Designing a nanobody against holo-[acyl-carrier-protein] synthase

The target was holo-[acyl-carrier-protein] synthase from Bacillaceae, the enzyme that attaches a phosphopantetheine arm to acyl carrier protein. The site lay mainly across exposed strands, where a hydrophobic patch was bordered by serines and charged residues.

Target sequence: MIIGIGIDLVEIPRIKGIIENKGSHFLQKVFTQKELAGAPLNPQRKIEYLAGRFAGKEAVAKAFGTGIGKQLNWKDIEISSLDSGKPIVVIKSTEVEKENLTIHISISHTKTIAIAKVIIEQI

Starting nanobody: QVQLVESGGRLVQTGGSLRLSCAASGDIPSDSLLGWFRQAPGKEREFVAAIVVINSHPYYADSVAGRFTISRDNAKNTVALQMNSLKPEDTAIYYCAAIEFVGSDELEIYWGQGTQVTVSS

Computed backbone of the complex, before any changes:
Amino acid sequence: MIIGIGIDLVEIPRIKGIIENKGSHFLQKVFTQKELAGAPLNPQRKIEYLAGRFAGKEAVAKAFGTGIGKQLNWKDIEISSLDSGKPIVVIKSTEVEKENLTIHISISHTKTIAIAKVIIEQI
Amino acid sequence: QVQLVESGGRLVQTGGSLRLSCAASGDIPSDSLLGWFRQAPGKEREFVAAIVVINSHPYYADSVAGRFTISRDNAKNTVALQMNSLKPEDTAIYYCAAIEFVGSDELEIYWGQGTQVTVSS
């Protein structure tokens, strides 16, 4: 049974600008070390990857109905990749119910925007 | 297949206002977005604004935030773009767009034919 849906869109140049101006602070506030370690080496692909994960975290929080905040903050949501490159979501917060839930995520982008869609399914 | 028909593009003065409308027909998934892109001569098509179909949540490009407002009339399946405080840099062909996820990791973007907006000094 689908119990939540979240969609988020972010401009890739906005993420690029934040990284260029506030780099380490923004990265450490929003992303886990696993997410940062998984980022591509190519600078443009790295920005696209981070923009996608940013939109993905927002979409996850929307699908839970909490938004980013005390119950579910940036680092409480970790978006990893399978070997196939498929993104998967790990929830690290104890403030949200996550047992018997499957979280489906889709992330894609154009040249200028990243979009994420999240569906939460209860088994 | 979604079909998109824009209207409302015309010549306006700097500082003026203009409202674009887009009639969307066909099968429009609730987990999609409807919105606007624009293309100035010699430039790539760029994002302007979008609205999420299921909940009407809006997104704006930084260049238009605070000046443009996207809205949706669910009953008529139309999307409007209210453009205030227009600048010459807003001169472009404006395209209505439907943004749909295909499978797990692909986007499909459906385009209207475009409407010309010209902002004169």

Residues are numbered sequentially along each chain, not by an antibody scheme. All structures and binding changes were computed predictions, unconfirmed by measurement. Each design was made from, and compared with, the best so far, called the reference.

The first design put tryptophan in place of the binder's Phe101, a CDR3 residue lying against target Ser106, Ile115, Ala116 and Lys117. Predicted binding improved, and this became the reference. Tryptophan kept those contacts and added target Ile107 and Ser108, suggesting that its larger ring covered the strands more fully.

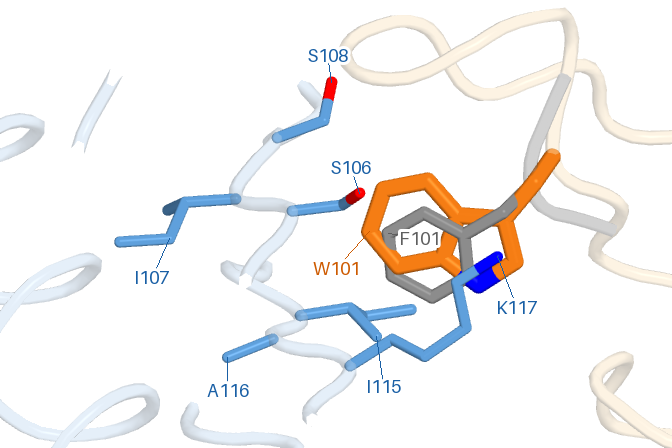
Tryptophan (orange) in place of Phe101 (gray), with target Ser106 to Ser108 and Ile115 to Lys117 in blue. The close-ups each come from a single predicted structure, whose polar contacts are dashed; a bond that most other predictions lack is treated as absent in the text.

The next design put isoleucine in place of Val52, phenylalanine in place of Trp101 and serine in place of Asp105. Val52, in CDR2, touched target Ile7, while the Asp105 backbone hydrogen-bonded to target Ser108. In the prediction, this looked like a step backward. Both contacts survived, but phenylalanine gave up target Ile107 and Ser108, a likely cost, and binder Tyr59 lost a hydrogen bond to target Asp8.

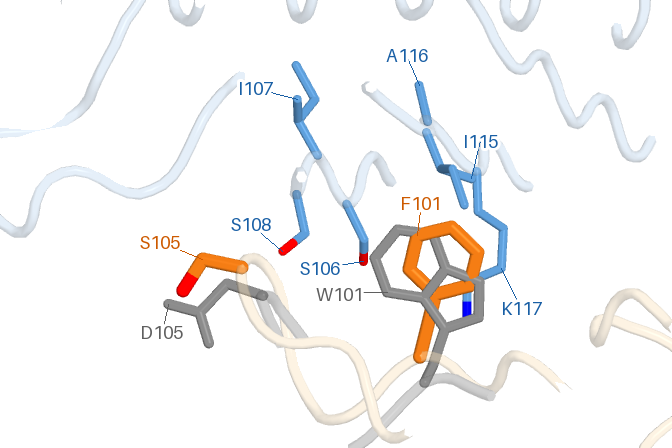
Phenylalanine in place of Trp101 and serine in place of Asp105, near target Ser106 to Ser108 and Ile115 to Lys117.

In CDR1, glycine went in place of Asp31, which formed a salt bridge with target Lys117, and arginine in place of Leu33, which touched target Ile115. Taken together, the edits appeared to disfavor modelled binding strongly. No reliable binding arrangement emerged, though removing a salt bridge while bringing charge to a hydrophobic patch was a plausible cause.

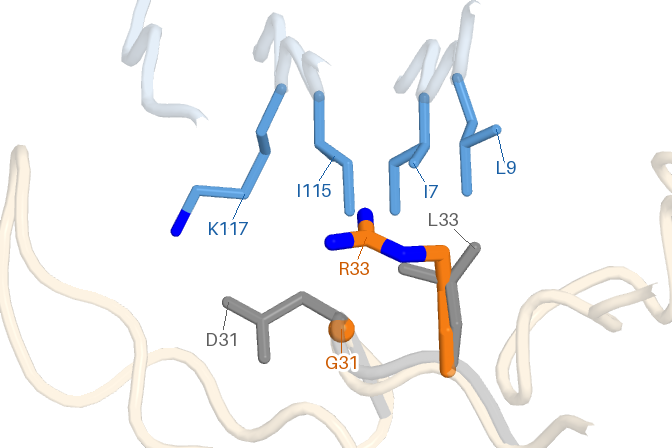
Arginine in place of Leu33 and glycine in place of Asp31, overlaid on the reference pose near target Ile7, Leu9, Ile115 and Lys117.

Valine was tried in place of Ile54, a CDR2 residue that grazed target Ile5. With this edit, the binder was expected to bind about equally well, and the reference stood. Valine made no lasting contact, so the original touch probably contributed little.

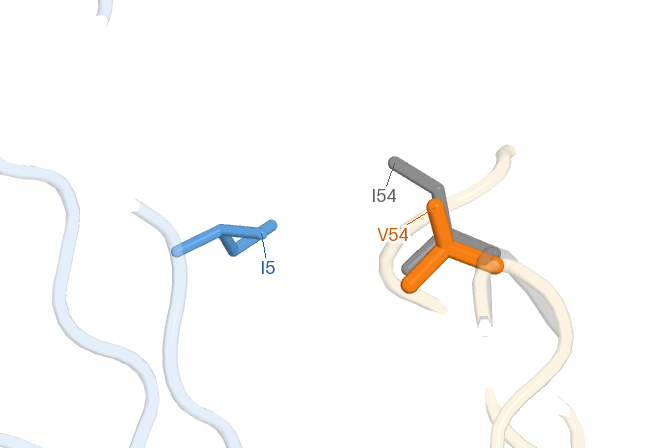
Valine in place of Ile54, near target Ile5.

In CDR3, threonine went in place of Ser104, whose backbone hydrogen-bonded to target Ser106, and asparagine in place of Leu107, which rested on target Ser108 and Ile115. The nanobody ended up a much weaker predicted binder. Threonine kept the backbone bond, while asparagine bonded to Ser108 but left Ile115, and binder Leu33 and Trp101 also lost packing. A polar bond seemed a poor exchange for hydrophobic cover.

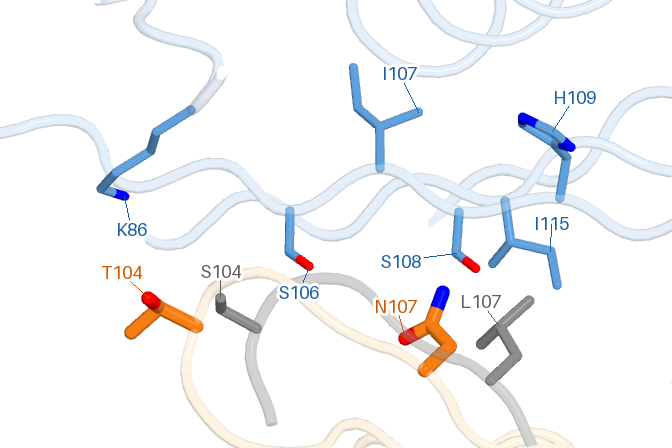
Asparagine in place of Leu107 and threonine in place of Ser104, near target Ser106, Ser108, His109 and Ile115.

Another design put tryptophan in place of both Asp31 and Ile99, and threonine in place of Ser104. The old residues contacted target Lys117, Ile115 and Ser106, respectively. Computed recognition of the target was far poorer than in the reference. The binder could not be placed with confidence, perhaps because two bulky rings crowded the interface.

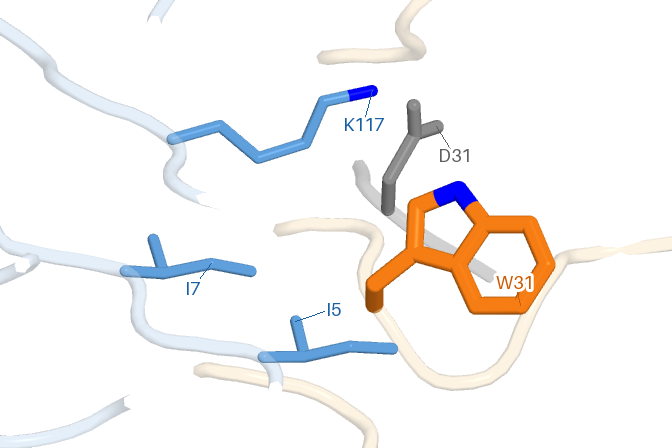
Tryptophan in place of Asp31, with target Ile5, Ile7 and Lys117.

Tyrosine then went in place of Leu33, against target Ile115, and phenylalanine in place of Ile109, a CDR3 residue brushing target Thr110. Predicted binding weakened greatly. Tyrosine reached target Ile7, Leu9, Ile115 and the Asp8 backbone, and phenylalanine settled on Thr110, but binder Leu107 lost Ile115. The added bulk may have displaced more useful packing.

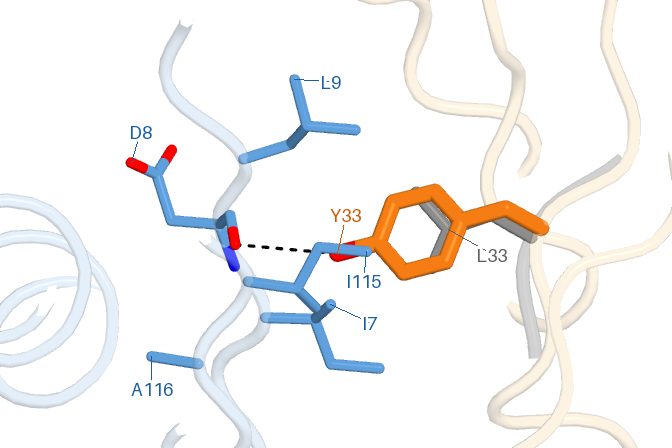
Tyrosine in place of Leu33, near target Ile7, Asp8, Leu9 and Ile115.

Next came valine in place of Leu33, still against target Ile115, and aspartate in place of Asn55, a CDR2 residue with no stable partner. In the prediction, this looked like an improvement, and both edits entered the reference. Valine touched target Leu9 instead, and aspartate formed a salt bridge with target Lys62. The charge pair plausibly outweighed contacts lost elsewhere, although neither edit was tested alone.

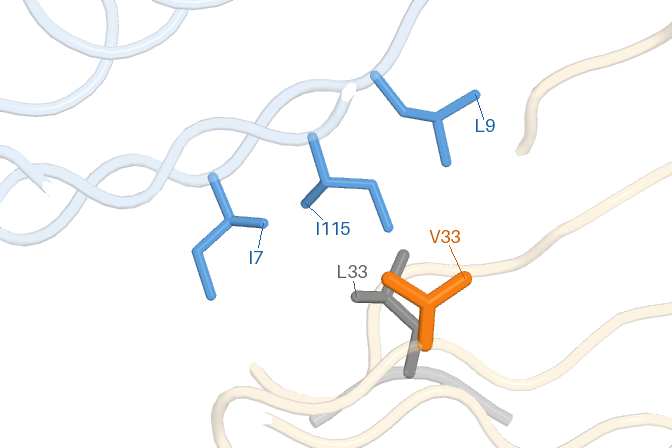
Valine in place of Leu33, near target Ile7, Leu9 and Ile115.

The following design put tryptophan in place of Asp55, glutamine in place of Tyr59 and phenylalanine in place of Leu107. Asp55 paired with target Lys62, and Leu107 covered target Ser108, His109 and Ile115. Tyr59, in CDR2, hydrogen-bonded to target Asp8 and Lys62 and lay against Asp8 and Leu9. Together, the edits appeared to disfavor computed binding strongly. Glutamine kept both hydrogen bonds, but the salt bridge vanished, the binder shifted and its Trp101 lost much of its packing, so the damage was probably distributed.

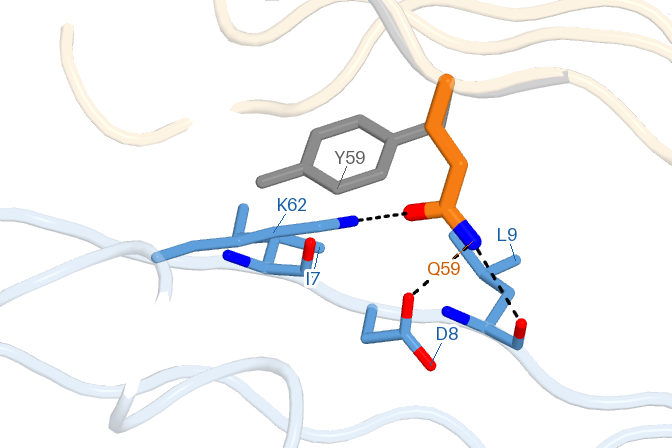
Glutamine in place of Tyr59, with the old binder overlaid on the new pose near target Asp8, Leu9 and Lys62.

Tryptophan was then put in place of Tyr59, the partner of target Asp8 and Lys62, with glycine in place of Ser104, the partner of target Ser106. So edited, the binder was expected to bind far worse. Tryptophan bonded to Asp8 but not Lys62, and the binder's Asp55 salt bridge disappeared. Backbone bonds from binder positions 104 and 105 also failed, possibly because glycine loosened the loop.

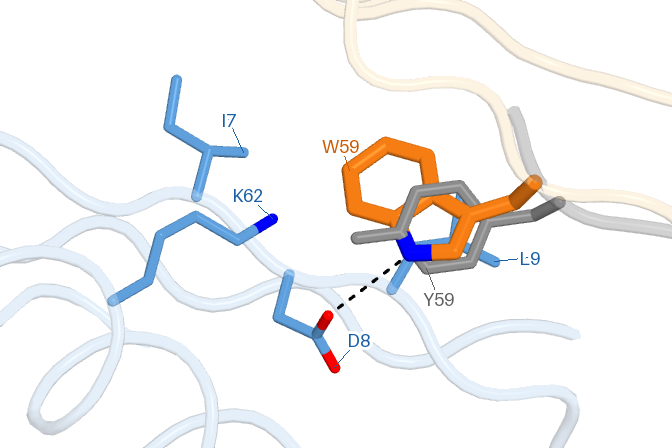
Tryptophan in place of Tyr59, near target Ile7, Asp8, Leu9 and Lys62.

Asparagine in place of Asp55 and phenylalanine in place of Tyr59 altered both partners of target Lys62. They came with arginine in place of Ile109, which now rested on target Thr110. The nanobody ended up a far weaker predicted binder. Phenylalanine and arginine preserved the packing, but the salt bridge and tyrosine's hydrogen bonds were gone, suggesting that this polar cluster mattered.

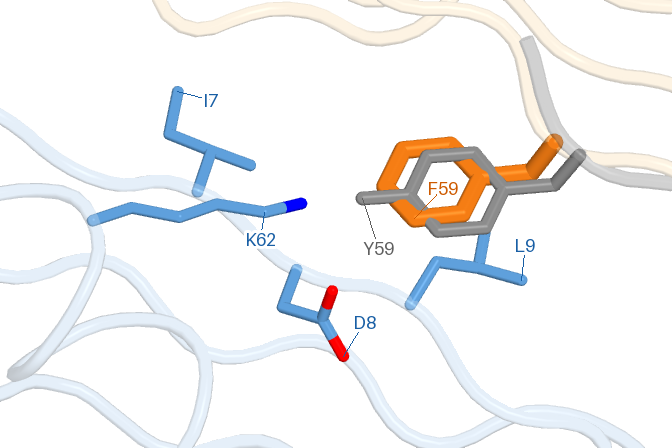
Phenylalanine in place of Tyr59, near target Asp8, Leu9 and Lys62.

Another design combined glycine in place of Ser56, aspartate in place of Ser104 and threonine in place of Ile109. Ser56, in CDR2, had no regular contact, while the others met target Ser106 and Thr110, respectively. Modelled recognition improved, and all three edits were carried forward. Glycine gained no partner, aspartate kept the backbone bond and threonine only skimmed Thr110, so the contacts did not explain the gain.

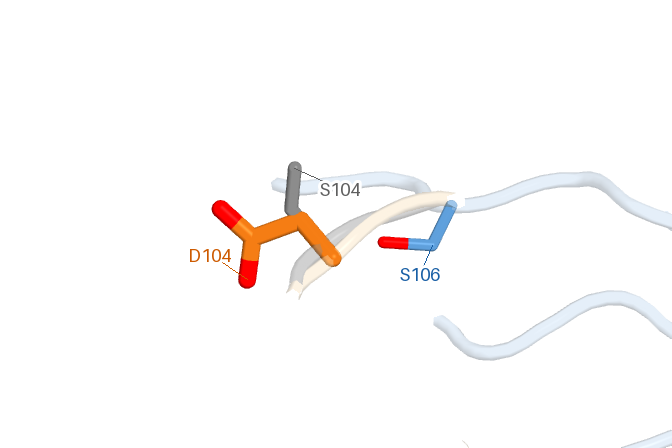
Aspartate in place of Ser104, beside target Ser106.

Methionine went in place of Ile54, which by now lay against target Ile5. Predicted binding was essentially unchanged, and isoleucine stayed. Methionine reached target Ile7 as well, but its flexibility may have offset the extra contact.

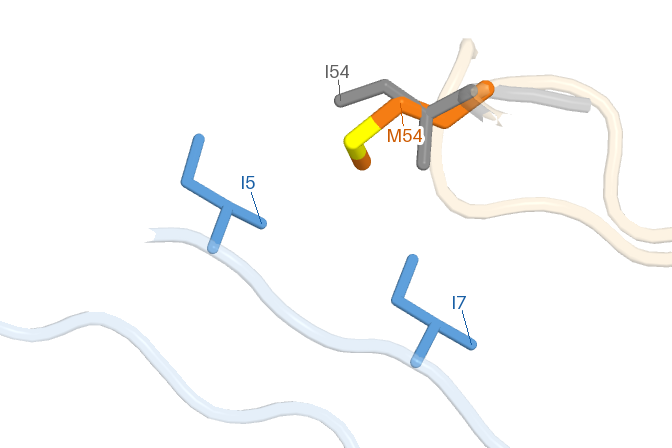
Methionine in place of Ile54, near target Ile5 and Ile7.

Leucine was tried in place of His57, a CDR2 residue just within reach of target Lys62. The prediction looked like a draw, and the edit was not kept. Leucine touched Lys62 just as lightly, consistent with a peripheral position.

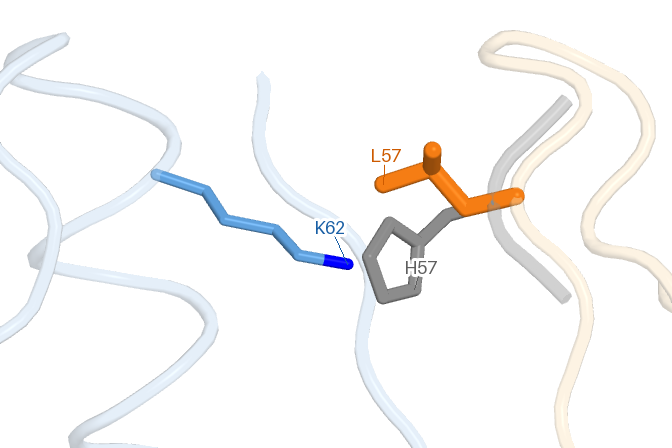
Leucine in place of His57, near target Lys62.

Tyrosine went in place of Trp101, which spanned target Ser106 to Ser108 and Ile115 to Lys117. Taken on its own, the edit appeared to disfavor predicted binding strongly. Tyrosine held only Ile115 and Lys117, and binder Tyr60 lost a backbone bond to target Arg14. The position seemed to need the breadth of tryptophan, beyond simply an aromatic ring.

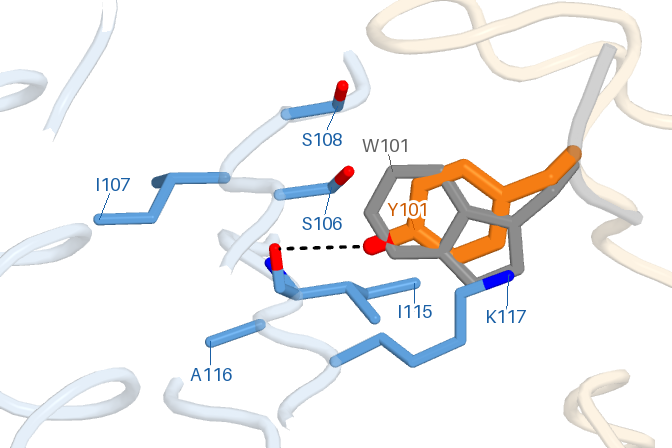
Tyrosine in place of Trp101, near target Ser106 to Ser108 and Ile115 to Lys117.

The next design put glutamate in place of Asp55, leucine in place of Trp101 and asparagine in place of Asp104, changing the partners of target Lys62, the strand surface and Ser106. With these edits, the binder was expected to bind much worse. Glutamate kept the salt bridge, but leucine missed target Ile107 and asparagine lost Ser106. The CDR3 edits were the likelier causes, though neither was isolated.

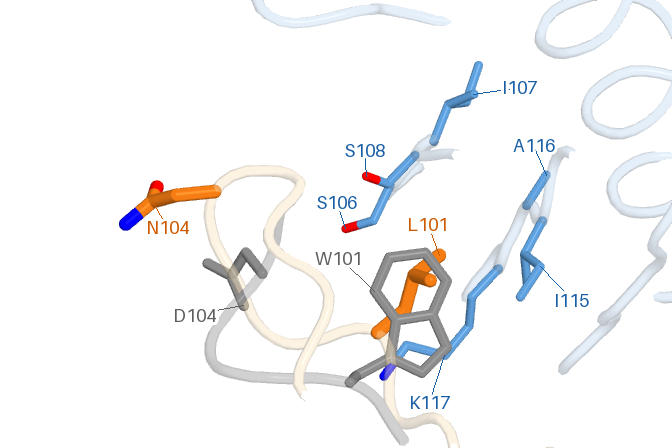
Leucine in place of Trp101 and asparagine in place of Asp104, near target Ser106 to Ser108 and Ile115 to Lys117.

Isoleucine was tried alone in place of Val52, which touched target Ile7. The nanobody ended up with about the same predicted binding as the reference, and valine stayed. Isoleucine made the same contact, suggesting that it had not caused the earlier setback in which it took part.

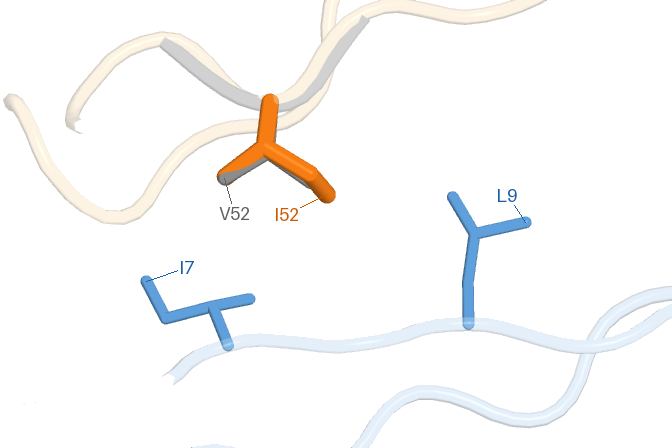
Isoleucine in place of Val52, near target Ile7 and Leu9.

The best design overall differed from the start by Val33, Asp55, Gly56, Trp101, Asp104 and Thr109. Its predicted binding was far better, and its interface was modelled with confidence.

Final sequence: QVQLVESGGRLVQTGGSLRLSCAASGDIPSDSVLGWFRQAPGKEREFVAAIVVIDGHPYYADSVAGRFTISRDNAKNTVALQMNSLKPEDTAIYYCAAIEWVGDDELETYWGQGTQVTVSS

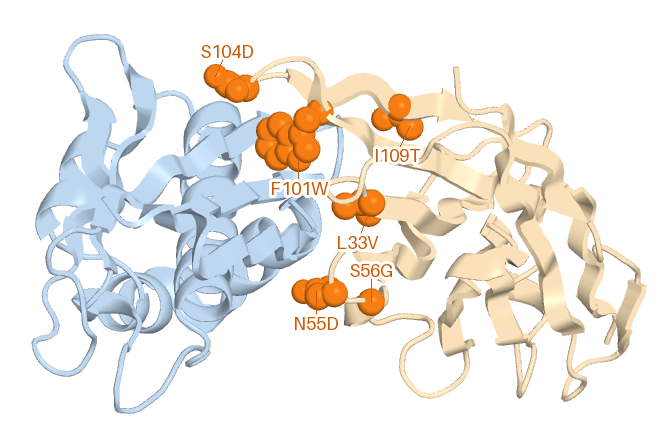
The final complex, with the target pale blue, the binder pale orange and side chains that differ from the start as orange spheres.

The predictions most clearly favored tryptophan at binder position 101, spanning the target strands that carry Ser106 and Ile115, with aliphatic Ile99 and Leu107 of the binder also covering Ile115. They favored designs with an acid at binder position 55 facing target Lys62, and tyrosine at 59 bonding to both Lys62 and Asp8. The best design also kept binder Asp31 paired with target Lys117, and backbone bonds from binder positions 104 and 105 to the target's serines. Binder positions 52, 54 and 57 tolerated the hydrophobic replacements tried.

The predictions disfavored smaller side chains at binder position 101. On the weaker evidence of combined edits, they also argued against bulk or charge at 33, a polar or aromatic replacement at 107, and any loss of the polar cluster around target Lys62.